# Variants of an antibody Fv against human RBM26

The surface of human RNA-binding protein 26 (RBM26) covered by this Fv was mostly one long loop and the strand that follows it. It offered exposed backbone, a pair of aromatic rings and several basic side chains.

Target sequence: TKLELRKVPPELNNISKLNEHFSRFGTLVNLQVAYNGDPEGALIQFATYEEAKKAISSTEAVLNNRFIKVYWHRE

Starting Fv: VH: QVQLQESGAGLVKPSETLSLTCGVAGGSFSQYYWSWIRQPPGKGLEWIGEIYHSGQTYYNPSLKSRVTISVDTSKSQFSLKLSSVTAADTAVYYCARSPFYSYTDYGWFDYWGQGTLVTVSS VL: DIQMTQSPSILSASVGDRVTITCRASQSIDSWLAWYQQKPGKAPTLVIYDASSLESGVPSRFSGTESGTEFTLTISSLQPDDFATYYCQQTQIYPITFGQGTKLEIK

The predicted pose of the binder on its target:
Amino acid sequence: TKLELRKVPPELNNISKLNEHFSRFGTLVNLQVAYNGDPEGALIQFATYEEAKKAISSTEAVLNNRFIKVYWHRE
Amino acid sequence: QVQLQESGAGLVKPSETLSLTCGVAGGSFSQYYWSWIRQPPGKGLEWIGEIYHSGQTYYNPSLKSRVTISVDTSKSQFSLKLSSVTAADTAVYYCARSPFYSYTDYGWFDYWGQGTLVTVSS
Amino acid sequence: DIQMTQSPSILSASVGDRVTITCRASQSIDSWLAWYQQKPGKAPTLVIYDASSLESGVPSRFSGTESGTEFTLTISSLQPDDFATYYCQQTQIYPITFGQGTKLEIK
């Protein structure tokens, strides 16, 4: 249910901006910016796997920047 | 199978606007970024900017104040306008395609047009 | 911006030689690098993507490697058809940037 973002420009790496993009795919239950000490990183957690899958399968660039990468988070 | 073709005036006067169109044949227009890249004679490649089918653009900061890229999906075309040109803008201008199927796709260019020389001269 | 610096600017070699062209990034770009070949009067064509993956239809004598921020294009046995200018391109962040090019001249 968790997605990890990388290469988010630090000036765009904030809760409001990321919520604006990702909430259209489902209910966010956790959102962490500067994840794991990386100012370009973020963690996005949806309530369900299907919402997370919908988000990662999108062809809409995150924050209009196609170089922001989205991965499944591994525990 | 996909073909890209640049068209537009090959001679532009200083201070005027350079205007080019890229026609796209033989493929989907969606899920790709459409770029303009230029190459002054005998010099290297400079990325000008790109546009997605939605109309969202990114421009090279070095040119941002003078560049407009637009798209007409109904005609399978995208275009470049570069204002206030000088002799330094003389170059072969290429249009090119870059896939965006997923968030981990690369930003490489899989198809290029043949290029068109635009000369800025009095 | 990420600056891509190629060396050498001009390389002269004979058919059959092993040649190496280097590209250095001004900061880490992981493996997000492509190599292009451009013949006179023609558009560039993709040779290597993801630093080391060979594009379909490209001869196996071409290879790419990386070490830190240095990337290398190698042609193991130079052929007459390989006369061209080679460019590297980073795909890590905006703006997209290219190296200044390496002209490979065949004697």
């Amino acid at each position: 249910t968790k997605l990890e973002l990388r290469k988010v420009p630090p000036e765009l790496n904030n809760i409001s901006k990321l919520n604006e993009h990702f909430s259209r795919f489902g209910t966010l239950v956790n959102l962490q910016v500067a994840y794991n000490g990386d100012p370009e990183g973020a963690l996005i957690q949806f309530a369900t796997y299907e919402e997370a899958k919908k988000a990662i399968s999108s062809t809409e660039a995150v924050l209009n920047n196609r170089f922001i990468k989205v991965y499944w988070h591994r525990e | 199978q996909v073909q890209l073709q640049e068209s537009g005036a090959g001679l532009v006067k200083p201070s005027e606007t350079l205007s080019l169109t890229c026609g796209v044949a033989g493929g989907s227009f969606s899920q790709y970024y459409w770029s303009w890249i230029r190459q002054p004679p005998g010099k290297g490649l400079e990325w000008i900017g790109e546009i997605y089918h939605s109309g969202q653009t990114y421009y090279n900061p070095s040119l941002k104040s003078r560049v407009t890229i637009s798209v007409d999906t109904s005609k399978s075309q995208f275009s470049l306008k570069l204002s206030s040109v000088t002799a330094a803008d003389t170059a072969v201008y290429y249009c090119a395609r870059s896939p965006f199927y997923s968030y981990t796709d690369y930003g490489w260019f899989d198809y290029w047009g043949q290029g068109t020389l635009v000369t800025v001269s009095s | 911006d990420i600056q891509m610096t190629q060396s050498p600017s001009i390389l002269s070699a004979s058919v059959g030689d092993r040649v190496t062209i280097t590209c250095r990034a001004s900061q880490s770009i992981d493996s997000w690098l492509a190599w292009y070949q451009q013949k006179p009067g023609k558009a560039p064509t993709l040779v290597i993507y993801d630093a080391s993956s060979l594009e379909s239809g490209v001869p196996s004598r071409f290879s790419g490697t990386e070490s830190g921020t240095e990337f290398t294009l190698t042609i193991s046995s130079l052929q007459p058809d390989d006369f061209a200018t080679y460019y590297c391109q980073q795909t890590q962040i905006y703006p997209i940037t290219f190296g200044q090019g390496t002209k490979l001249e065949i004697k």

All structures and effects on binding were computed, not measured, and may be mistaken. Binder residues carry VH or VL, while unprefixed residues belong to the target. Numbering is sequential along each chain and follows no antibody scheme. Each variant was built on the best design so far, the baseline, and compared with it.

## 1. VH D105E

VH D105, in CDR-H3, hydrogen-bonded through its backbone to K69. With glutamate there, the Fv was expected to bind less tightly, so aspartate stayed. The complex could not be modelled reliably, but since the original bond used the main chain, a longer side chain may have had little to offer.

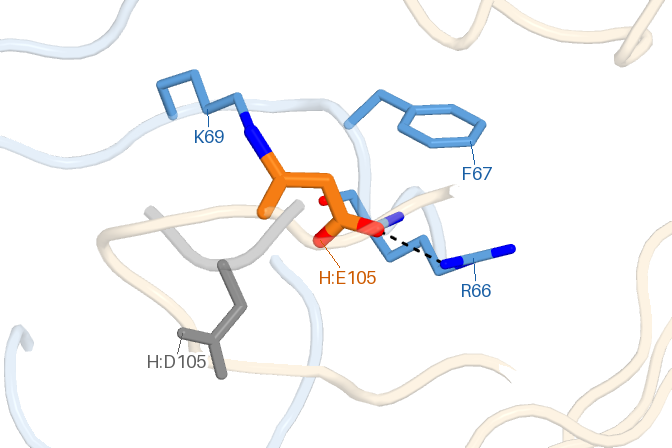
VH D105E, with the old side chain in gray, the new one in orange, and target R66, F67 and K69 in blue. These views use one predicted model apiece and draw its polar contacts as dashes; the discussion ignores those that don't recur across predictions.

## 2. VH Y33W

In CDR-H1, VH Y33 lay against R66. The tryptophan variant was predicted to bind far less tightly than the baseline and was dropped. No dependable structure emerged, though the indole may simply have been too bulky beside the arginine.

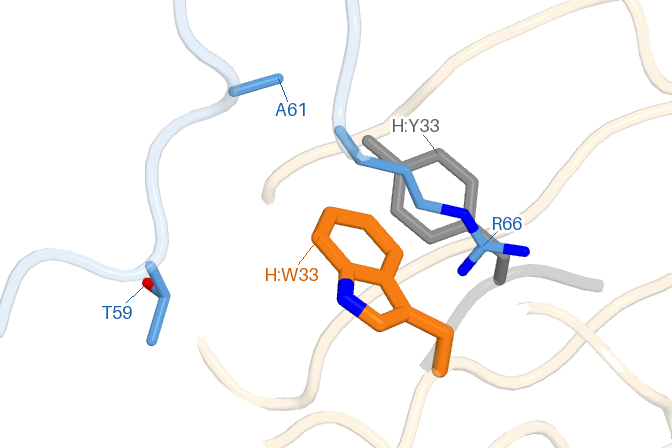
VH Y33W with target T59, A61 and R66.

## 3. VH Y106T

VH Y106, in CDR-H3, only grazed R66. With threonine, computed affinity was higher, and this became the baseline. The new residue brushed R66 and K69, too lightly to explain the gain. Perhaps removing a large, underused ring let the loop settle.

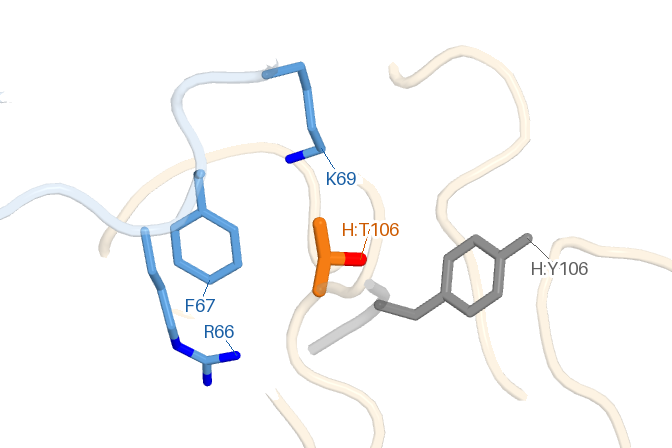
VH Y106T with target R66, F67 and K69.

## 4. VL I93M

VL I93, in CDR-L3, made glancing contact with F67. For the methionine variant, predicted binding was essentially unchanged, and the baseline stood. Methionine engaged F67 no more closely, suggesting that another hydrophobic side chain had little to grip. VL W32 also came away from K69.

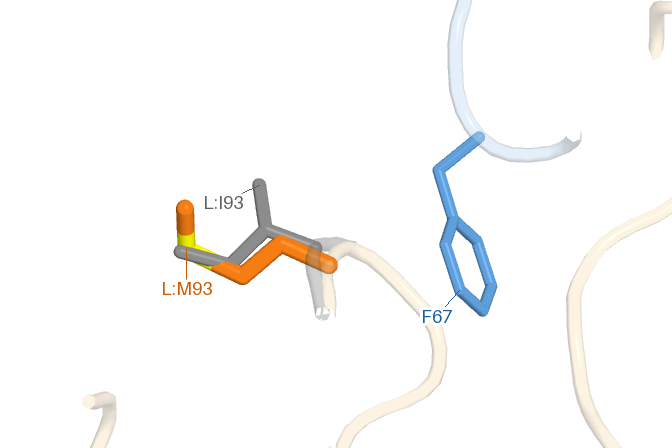
VL I93M with target F67.

## 5. VL I93K

The same isoleucine at the edge of F67 next became lysine. The Fv was expected to bind about as tightly, so isoleucine remained. Lysine also just skimmed F67. Nearby, the backbones of VL T91 and VL Q92 gained hydrogen bonds to K7, and VL T91 settled against F67, but VL D30 lost a salt bridge to K7. These changes may have cancelled out.

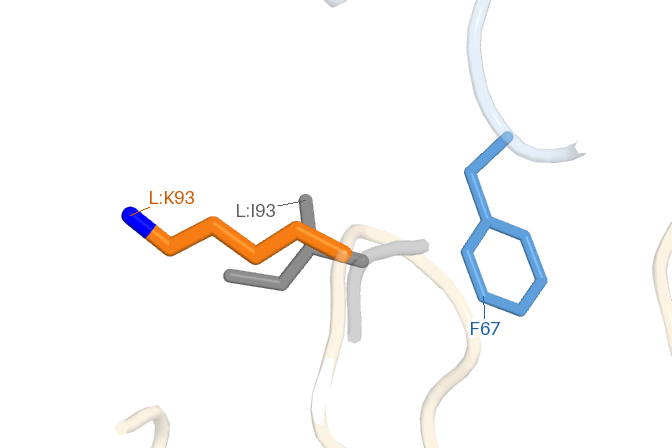
VL I93K with target F67.

## 6. VL I93R

Arginine then replaced VL I93 beside F67. This variant was predicted to bind more tightly and became the baseline. The arginine formed a salt bridge with E40, and the VH Y103 backbone gained a hydrogen bond to K69. VL T91 and VL D30 changed contacts as they had with lysine, so the likeliest advantage was that the longer side chain could pair with E40.

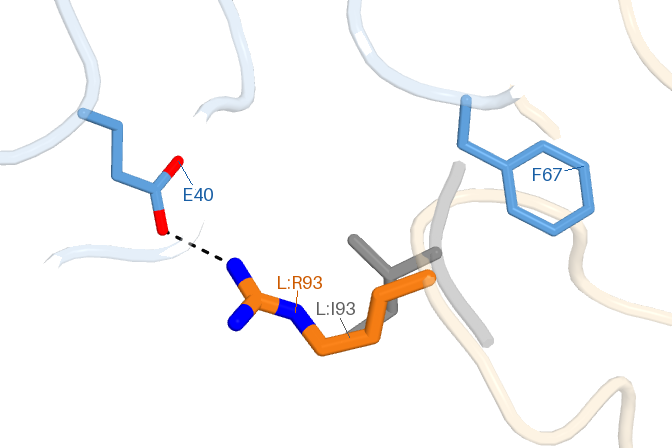
VL I93R with target E40 and F67.

## 7. VH E50G and VL Q92D

VH E50, in CDR-H2, lay against R66 and formed a salt bridge with it, while VL Q92, in CDR-L3, met K7 through packing and a backbone hydrogen bond. Computed affinity for the double mutant was far lower, and the pair was rejected. Its binding geometry was uncertain. Losing the countercharge for R66 was a plausible cause, although this variant alone could not separate the mutations.

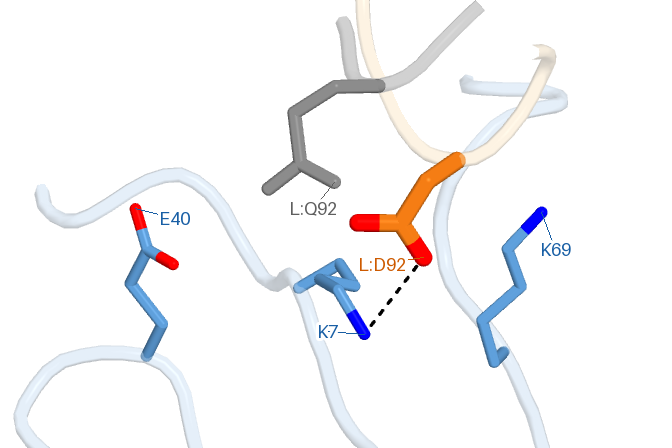
VL Q92D with target K7, E40 and K69.

## 8. VH Q31S and VH F100L

VH Q31, in CDR-H1, rested on T59, and VH F100, in CDR-H3, covered T59, A61 and R66. With serine and leucine in their places, predicted binding deteriorated sharply, and the baseline was kept. There was no trustworthy model to inspect. Leucine may have been a poor substitute for the flat phenyl ring, but neither mutation was tested alone.

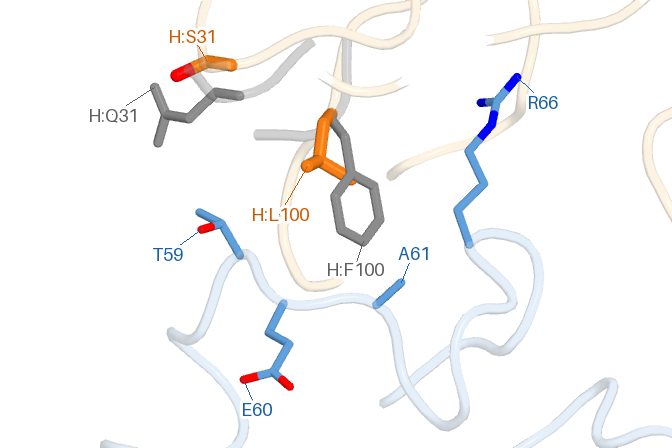
VH F100L and VH Q31S with target T59, E60, A61 and R66.

## 9. VH Q31S and VL T91Y

VH Q31S, beside T59, was now paired with a mutation in CDR-L3, where VL T91 touched F67 and hydrogen-bonded to K7 through its backbone. With both, the Fv was expected to bind much more tightly, and both were carried forward.

The serine scarcely reached T59, while the tyrosine lay against F67 without the bond to K7. Elsewhere, VH T106 gained a hydrogen bond to R66, VH F100 reached E60, and VL D30 recovered its salt bridge to K7. These gains apparently outweighed the loss of VH E50 packing against R66 and of hydrogen bonds from VH Q56 to N64 and VH D105 to K69. The credit could not be divided between the mutations from this variant alone.

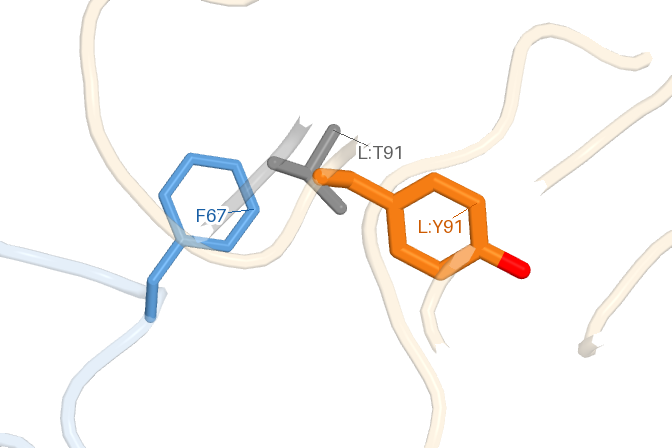
VL T91Y with target F67.

## 10. VL Y91V

VL Y91, lying against F67, became valine. This variant was predicted to bind far less tightly than the baseline, so tyrosine stayed. Valine still touched F67, but much of the contact pattern seen with threonine returned: the backbone bond to K7 reappeared, VH T106 lost its bond to R66, and VH F100 left E60. This suggested that the ring had supplied much of the preceding gain, perhaps by positioning CDR-H3.

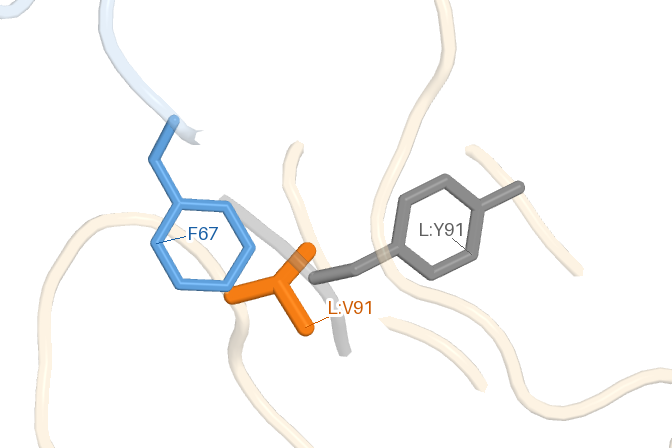
VL Y91V with target F67.

## 11. VL Y91H

Histidine next replaced the same tyrosine against F67. Computed affinity was similar, and the baseline did not change. Histidine only brushed F67 and K69, and the VL D30 salt bridge to K7 disappeared, but VH T106 kept its bond to R66 and gained contact with F67. An aromatic ring here therefore seemed to matter more than its own close packing with F67.

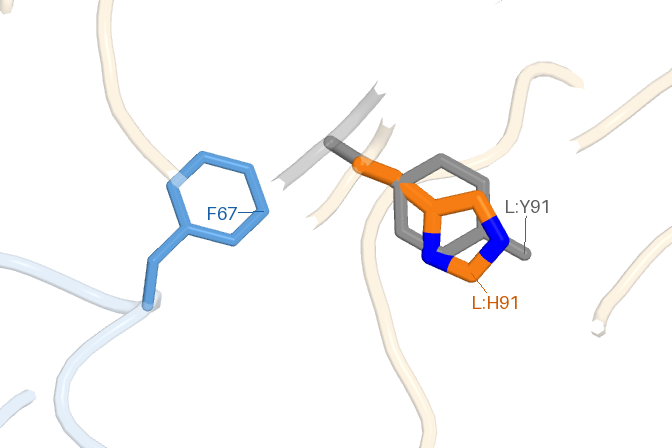
VL Y91H with target F67.

## 12. VL Q92D

VL Q92, resting against K7, was now mutated to aspartate on its own. Predicted binding improved slightly, giving a new baseline. Aspartate kept the packing and added a salt bridge to K7, which probably explained the small gain. It also pointed to VH E50G as the damaging mutation in variant 7, though the background had since changed.

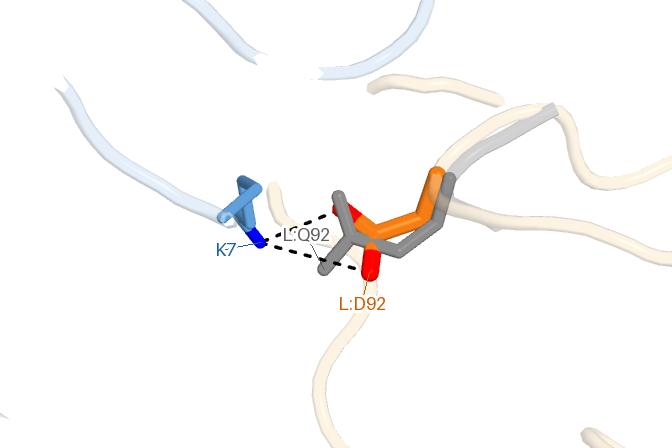
VL Q92D with target K7.

## 13. VH Y33Q

VH Y33 still lay against R66. With glutamine there, the Fv was expected to bind about as tightly, and tyrosine was retained. Glutamine both packed against R66 and hydrogen-bonded to it. VH Y52 moved its hydrogen bond from the backbone of T59 to that of R66, while VH F100 left T59 and VH T57 lost its backbone bond to N64. It looked like an even trade.

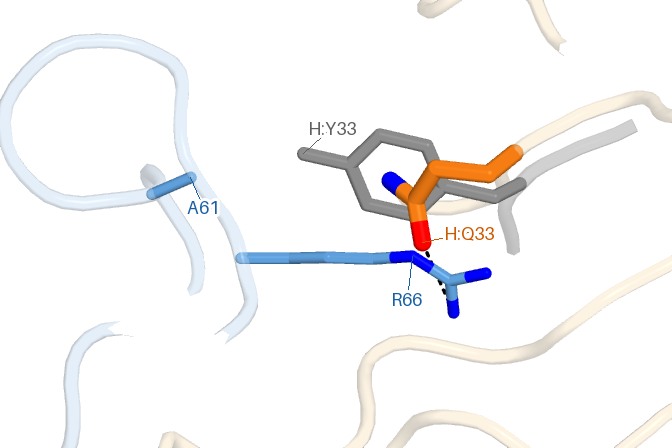
VH Y33Q with target A61 and R66.

## 14. VH Y33D and VH Y52L

Aspartate replaced VH Y33 beside R66, and leucine replaced VH Y52, the CDR-H2 residue hydrogen-bonded to the T59 backbone. The variant was predicted to bind less tightly than the baseline and was set aside. Aspartate made a salt bridge with R66, leucine touched N64 and R66, and VH H53 took over the bond to T59. However, VH Y103 lost its hold on K69, and VH T57 its bond to N64. The rearrangement may have cost more than it returned, though neither mutation could be blamed alone.

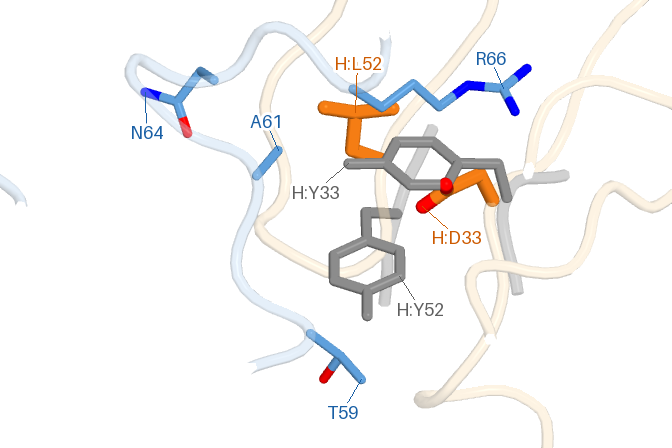
VH Y52L and VH Y33D with target T59, A61, N64 and R66.

## What the predictions favored

The best design was variant 12, carrying VH Q31S, VH Y106T, VL T91Y, VL Q92D and VL I93R. It had a confidently modelled interface and was predicted to bind far more tightly than the starting Fv.

Final Fv: VH: QVQLQESGAGLVKPSETLSLTCGVAGGSFSSYYWSWIRQPPGKGLEWIGEIYHSGQTYYNPSLKSRVTISVDTSKSQFSLKLSSVTAADTAVYYCARSPFYSYTDTGWFDYWGQGTLVTVSS VL: DIQMTQSPSILSASVGDRVTITCRASQSIDSWLAWYQQKPGKAPTLVIYDASSLESGVPSRFSGTESGTEFTLTISSLQPDDFATYYCQQYDRYPITFGQGTKLEIK

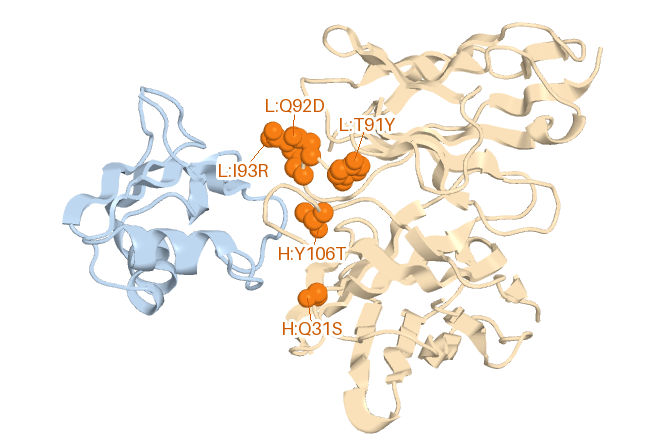
The final complex, with the target in pale blue, the Fv in pale orange, and side chains that differ from the start as orange spheres.

The predictions favored surrounding R66 with an acid at VH 50, small hydroxyl-bearing residues at VH 98 and VH 106, phenylalanine at VH 100, and tyrosine or glutamine at VH 33. VH Y103, never varied, lay broadly across the target's loop and strand. Beside F67, they favored tyrosine or histidine at VL 91. Complementary charges finished the interface: arginine at VL 93 for E40 and, more modestly, aspartate at VL 92 for K7.

They disfavored tryptophan at VH 33, glutamate at VH 105 and valine at VL 91. On the less direct evidence of double mutants, they also argued against removing the acid at VH 50 or the ring at VH 100, and against combining VH Y33D with VH Y52L.